# Editing a minibinder against a homeodomain-like protein

The target is a homeodomain-like domain-containing protein from Pseudomonadota.

Target sequence: MIIDEVHIPKIPANVAPYVKALGADEAMRLFLSIGGSCIYLPATSTERSVAARTIGEHNVECLAREIGPGYIKIPLARKWVAATMKAKGASHNEIARTLRADVATVRRWFNDENQMSLFRD

Starting binder: MSEEEEREIAFRLAGELYAGNPEVLRLLEEFRDDQEIFKMVRGFFRMKAIVLAEPDEEERRRTLRNLEDQFPEVLADVAAVQARARRAAAQQ

Computed backbone of the complex, before any changes:
């Protein structure tokens, strides 16, 4: 049976490289744990870097390969995380608790005409 | 403030930081002929300008600390790139 593609969340441009590099589940964990933080992706070595201690050596290698070395600011990606959790069956209350957001705000993200706004976060 | 407006302010502040800070300009001039190192040093100062433009004071302080705590790694990375380039040149 083919799943309705309209229910699959659209990936915002600032989120897409992380999903491509890490996959959706690991990208979601990254955003939830350190969204908003700056990390330095090293050009020469990932071992013992602050980035490796923070997100793991494998994640650093994948991100550096996809984005290139240098400073990056990790997206908060709250709307995309919310949409991804909802696609997996999470309730609005569960999403609000996980994102530490007001449930009214989460409801507003998913109201009829506001699906387009999920890509602005 | 919209994301677009915040990005525009960050670009303006980064431009002012480059133009108005002679120490930053001197560092960039020192490495102007090595594009990889130039980009690494420029990247730090560009990100610092973006961080300083953050309107929320608590978030600004936290993010600035994140950036500055990692700067010794940037310098070590620059040194490693220089050493690699010297070894390659010595094999001519």
């Amino acid at each position: 049976m083919i799943i309705d593609e309209v229910h699959i969340p659209k990936i915002p441009a600032n989120v897409a490289p992380y999903v491509k590099a890490l996959g959706a589940d690991e990208a979601m964990r990254l955003f939830l744990s350190i969204g908003g933080s700056c990390i330095y992706l090293p050009a020469t070595s990932t071992e013992r870097s602050v980035a490796a201690r923070t997100i793991g050596e494998h994640n650093v290698e994948c991100l550096a390969r996809e984005i290139g070395p240098g400073y990056i600011k990790i997206p908060l990606a709250r709307k995309w995380v919310a949409a991804t959790m909802k696609a997996k069956g999470a309730s609005h209350n569960e999403i609000a608790r996980t994102l530490r957001a007001d449930v009214a705000t989460v409801r507003r993200w998913f109201n009829d005409e506001n699906q387009m706004s999920l890509f602005r976060d | 403030m919209s994301e677009e407006e915040e990005r525009e302010i960050a670009f303006r502040l980064a431009g002012e930081l480059y133009a108005g800070n002679p120490e930053v300009l001197r560092l960039l001039e020192e490495f102007r002929d090595d594009q990889e190192i130039f980009k690494m040093v420029r990247g730090f100062f560009r990100m610092k300008a973006i961080v300083l433009a953050e309107p929320d004071e608590e978030e600004r302080r936290r993010t600035l600390r994140n950036l500055e705590d990692q700067f010794p790694e940037v310098l070590a990375d620059v040194a490693a790139v220089q050493a690699r380039a010297r070894r390659a040149a010595a094999q001519q």

Every structure and every verdict on binding here comes from computation, with no experimental measurement behind it.

## Helix 3 and the target's Y71

The first step, G43A in the binder's helix 3, is predicted to be very harmful. G43 only grazes the target's Y71, yet with alanine there the complex has no reliable modelled arrangement. Glycine lets surfaces approach closely, so perhaps even a methyl group is too much here, though such a faint contact cannot establish that.

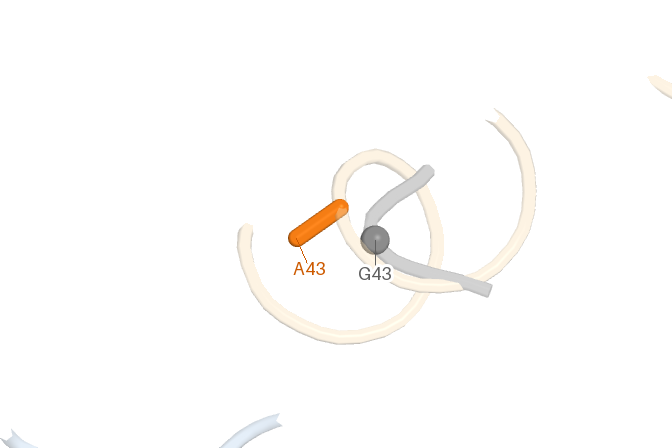
G43A overlaid on the earlier design's pose, with the old side chain gray, the new one orange, and no target residue (blue in these close-ups) near enough to draw. Dashes in these pictures mark polar contacts in a single prediction; the text counts only contacts that most of the models share.

Next door, F44G is predicted to diminish binding sharply. The binder's F44 rests against the target's Y71, and without it no convincing complex forms in the model. Glycine removes an aromatic partner for that tyrosine and also tends to loosen helices, so either effect could be responsible.

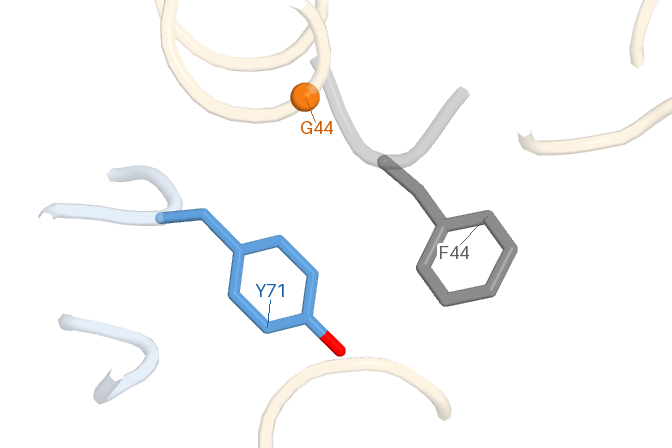
F44G overlaid on the earlier design's pose, beside the target's Y71.

## The rim near the target's K73 and G36

The paired edits E54D/E59R are predicted to be harmless, leaving binding about where it was. In a binder loop, E54 only brushes the target's K73, while the shorter D54 forms a salt bridge with it. On helix 4, E59 skims the target's G36, and R59 finds no lasting partner. The binder's R62 also loses its hydrogen bond to the target's S37. Gains and losses may cancel, and the starting design remains the incumbent.

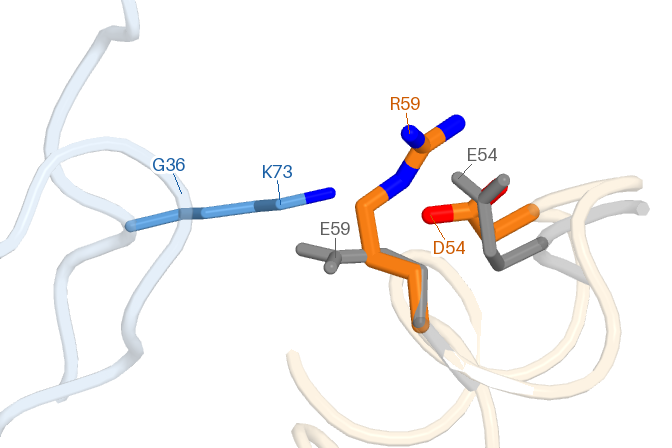
E54D/E59R, with the target's G36 and K73.

## Helix 4 along the target's Y40

With D77Y/R84N, both on helix 4, the design is predicted to bind far more weakly. The binder's D77 hydrogen-bonds to the target's Y40 and T44 and to the backbone of A43 and T44, while nestling against Y40, P42 and A43. The binder's R84 merely skims T44. The variant has no dependable placement, and this step alone cannot apportion the blame.

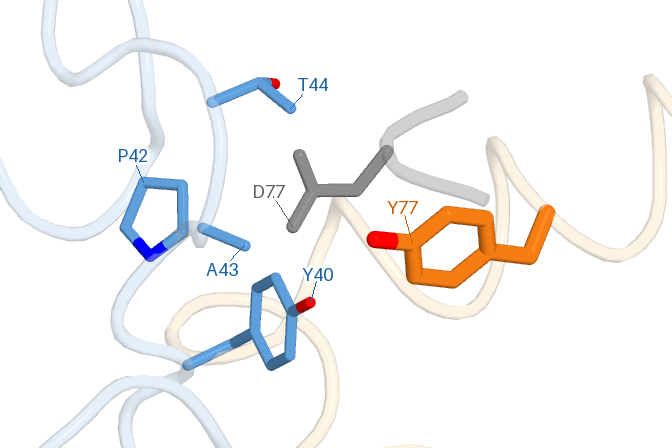
D77Y overlaid on the earlier design's pose, with the target's Y40, P42, A43 and T44.

D77Y by itself is also predicted to be very harmful, so the damage does not require R84N. The binding geometry again becomes uncertain. A bulky ring is probably a poor substitute for a small carboxylate that accepts hydrogen bonds from a target loop.

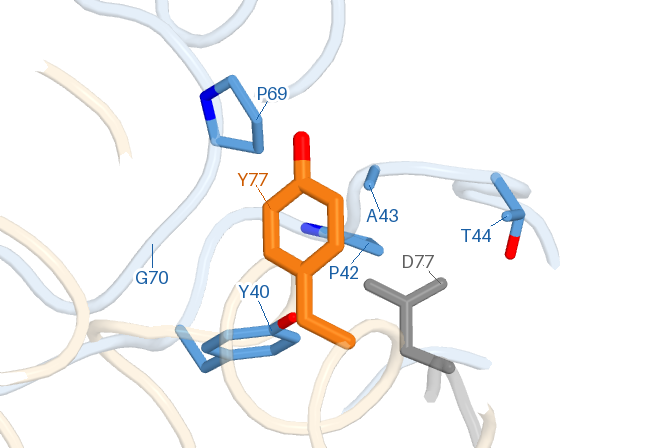
D77Y alone, overlaid on the earlier design's pose, with the target's Y40, P42, A43, T44, P69 and G70.

D77E is predicted to weaken binding severely. Glutamate keeps the negative charge and adds just a methylene, but the model no longer settles on a complex. Charge alone is evidently insufficient: the hydrogen bonds around the target's T44 may need the carboxylate at aspartate's exact reach.

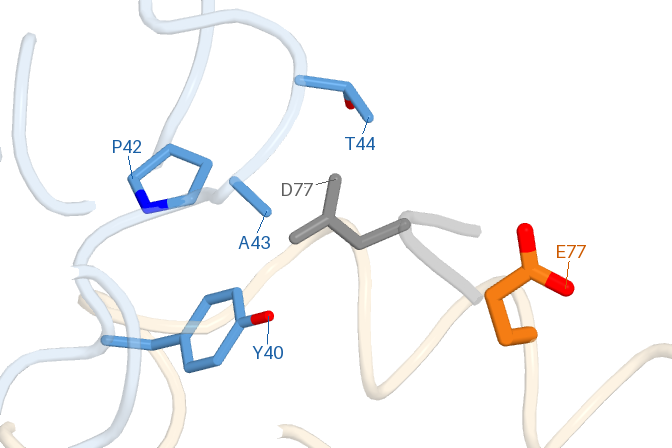
D77E overlaid on the earlier design's pose, near the target's Y40, P42, A43 and T44.

Earlier in the same helix, Q70Y is predicted to bind more weakly than the incumbent. The binder's Q70 hydrogen-bonds to the backbone of the target's C38 and Y40 and lies against I39, Y40, V50 and Y71. Tyrosine keeps that packing but gives up the hydrogen bonds, and the binder's A80 loses touch with the target's T44. Glutamine's amide can both donate and accept, which likely suits the exposed backbone of a strand better than a ring does.

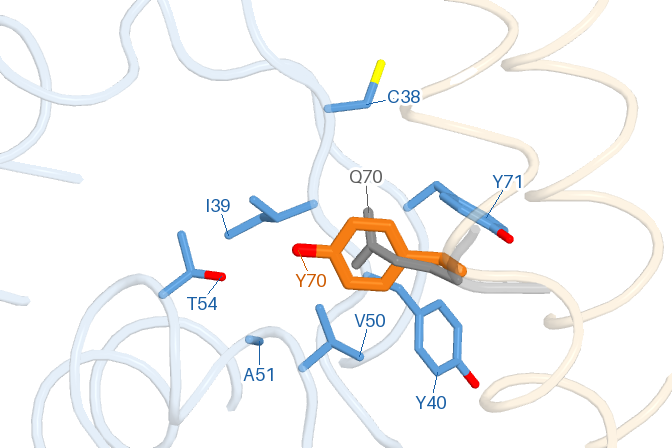
Q70Y among the target's C38, I39, Y40, V50 and Y71.

For D77N, the prediction is a steep loss of binding, with no trustworthy complex to inspect. Asparagine is nearly aspartate's size, but it is neutral and swaps an accepting oxygen for a donating NH2. Taken with D77E, this suggests that the site by the target's T44 needs both short reach and a carboxylate.

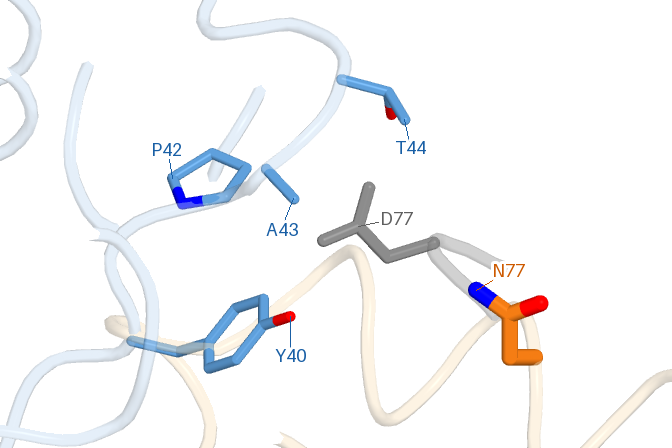
D77N overlaid on the earlier design's pose, facing the target's Y40, P42, A43 and T44.

## Side chains facing the target's strands

M47V, on helix 3, is predicted to be harmful. The binder's M47 reaches across the target's C38, Y71 and I72. Valine still meets C38 and Y71 but falls short of I72. A long, flexible hydrophobic side chain seems to cover this patch better than a short, branched one.

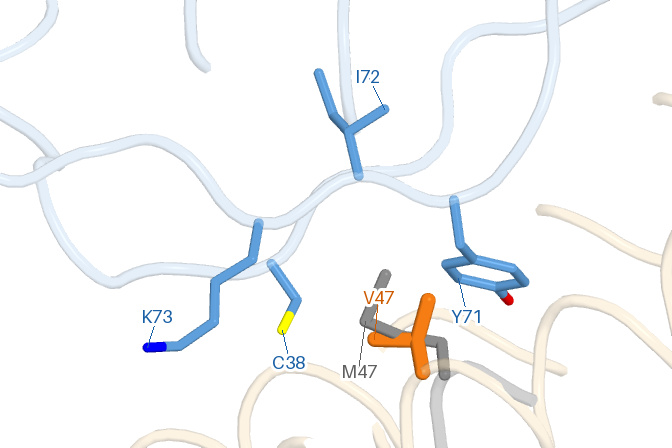
M47V against the target's C38, Y71, I72 and K73.

Back on helix 4, D77M is predicted to diminish binding greatly. Methionine cannot reproduce aspartate's hydrogen bonds to the target's Y40, A43 and T44, and the model finds no secure fit. Like tyrosine, glutamate and asparagine, it lacks the short carboxylate this position appears to need.

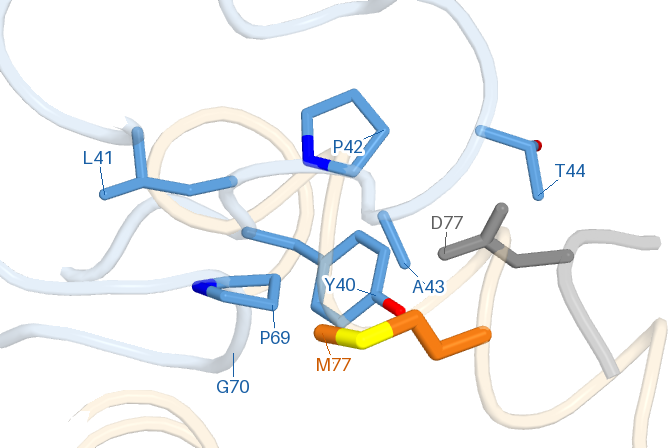
D77M overlaid on the earlier design's pose, with target residues including Y40, P42, A43 and T44.

The Q70M variant is predicted to bind much more weakly, and its position on the target is unresolved. Methionine is roughly glutamine's size but has no amide to offer the backbone of the target's C38 and Y40. Both replacements for Q70 thus point to the value of those hydrogen bonds. Tyrosine may have cost less because it preserved the packing.

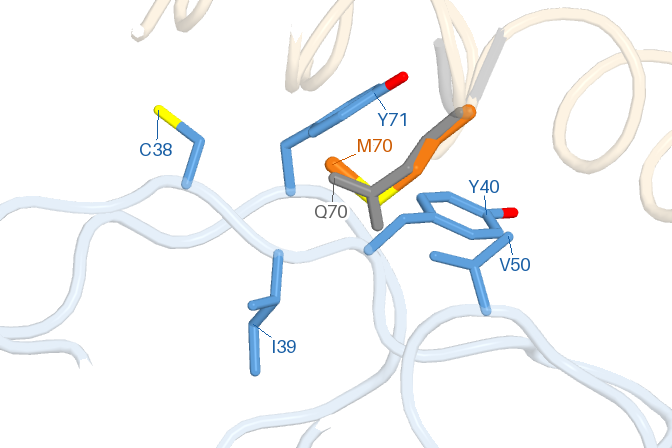
Q70M, with the target's C38, I39, Y40, V50 and Y71.

## The binder's loops and helix 1

E54A is predicted to be very harmful, leaving no well-defined complex. The binder's E54 has only a glancing contact with the target's K73, which hardly explains so large a loss. Since aspartate was tolerated here alongside E59R, a negative charge near that lysine may matter, or the binder's loop may depend on an acidic residue.

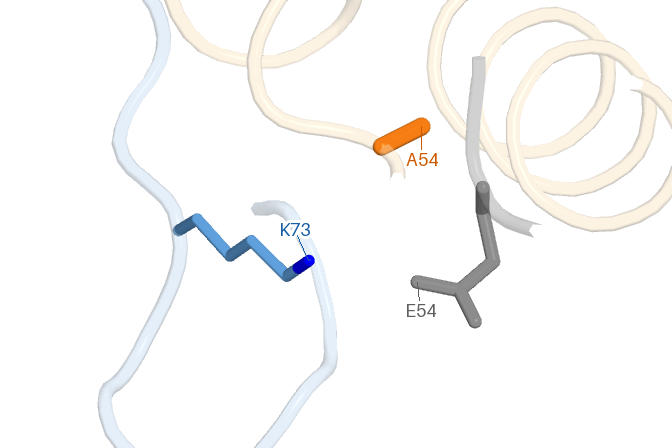
E54A next to the target's K73.

On helix 1, E8R/L13R is predicted to boost binding, and it becomes the new incumbent. Neither position holds a steady contact with the target before or after, so the contacts offer no explanation. The edits make the binder more positive and might shift how its helices sit together, but neither can be credited individually.

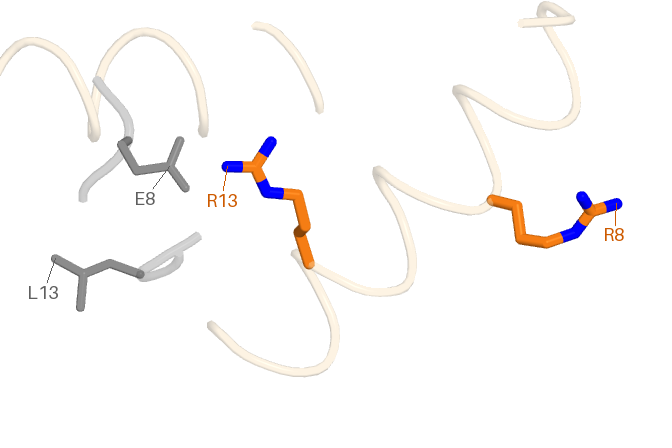
E8R/L13R, with the old binder overlaid on the new pose and no target residue close enough to draw.

Adding R32Y, in a binder loop, is predicted to be helpful, and the edit is carried forward. Neither arginine nor tyrosine engages the target, but the interface shifts elsewhere. The binder's M40 now packs against the target's Y40 and Y71, and the binder's T63 against K73. Meanwhile, the binder's R62 loses its hydrogen bond to the target's S37, L67 loses its backbone hydrogen bond to Y71, and Q70 lifts off I39. The benefit is presumably indirect, perhaps a reseating of the helices that improves packing on the target's tyrosines.

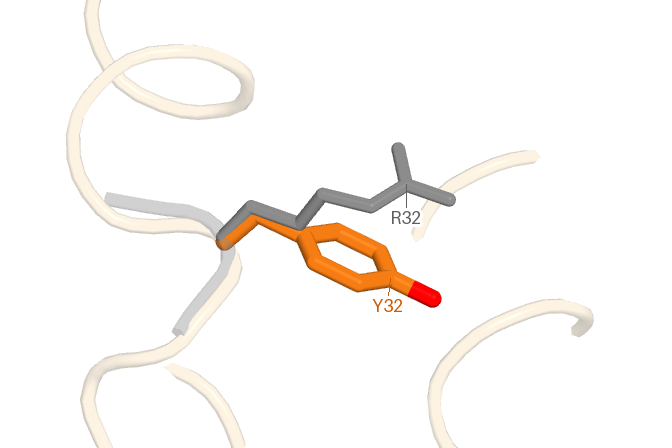
R32Y, with the old binder overlaid on the new pose and no target residue within drawing range.

## Helix 4 beside the target's V50 and G36

With E73A, the design is predicted to bind more tightly, and it takes over as the incumbent. The binder's E73 had been leaning on the target's V50 and forming a salt bridge with R53, whereas alanine just grazes V50. Further along the helix, the binder's D77 gains contact with the target's S49, and V81 with T44. A small, helix-friendly residue may let this stretch settle closer, outweighing the lost salt bridge.

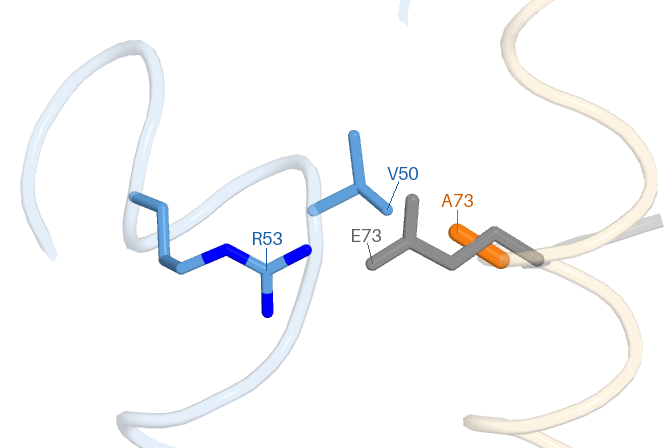
E73A, with the target's V50 and R53.

R62Q is predicted to be harmless, with essentially no change in binding, and the incumbent stays. By now the binder's R62 only skims the target's G35, G36 and S37, and glutamine makes no lasting contact. Those light touches apparently contribute little.

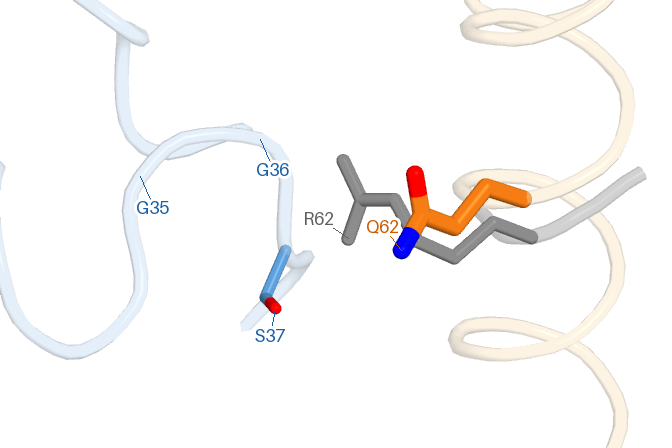
R62Q near the target's G35, G36 and S37.

## What this target wants

The best design carries E8R/L13R/R32Y/E73A and is predicted to bind far more tightly than the starting binder, with a confidently modelled interface.

Final binder: MSEEEERRIAFRRAGELYAGNPEVLRLLEEFYDDQEIFKMVRGFFRMKAIVLAEPDEEERRRTLRNLEDQFPAVLADVAAVQARARRAAAQQ

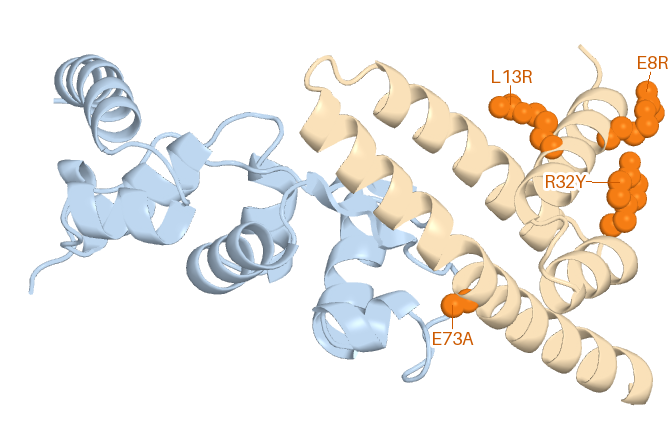
The whole final complex, with the target pale blue, the binder pale orange, and side chains that differ from the start as orange spheres.

The predictions favor hydrophobic cover for the target's C38, Y40, Y71 and I72. On the binder's helix 3, that means aromatic F44 against Y71, long M47 reaching to I72 and K73, and M40 across both tyrosines, with glycine kept at 43. Helix 4 adds L67, V74, V78 and V81, although these and M40 were never edited.

They also favor compact or well-matched polar groups aimed at the target's backbone. In the final model, the binder's T63 hydrogen-bonds to the target's G36, while N66 and Q70 bond to C38. The binder's D77 now lies against the target's S49 and bonds to the backbone of V50. Aspartate was preferred over every replacement tried at 77, though those comparisons were made when it held the A43 and T44 loop.

At the edges, the predictions favor alanine over glutamate at binder position 73 and an acidic residue at 54, while 62 accepts arginine or glutamine. They also favor R8 with R13, and Y32, all without direct target contact. The edits to avoid are those that shrink F44 or M47, enlarge G43, replace Q70's amide, alter D77's length or charge, or strip the acid from position 54.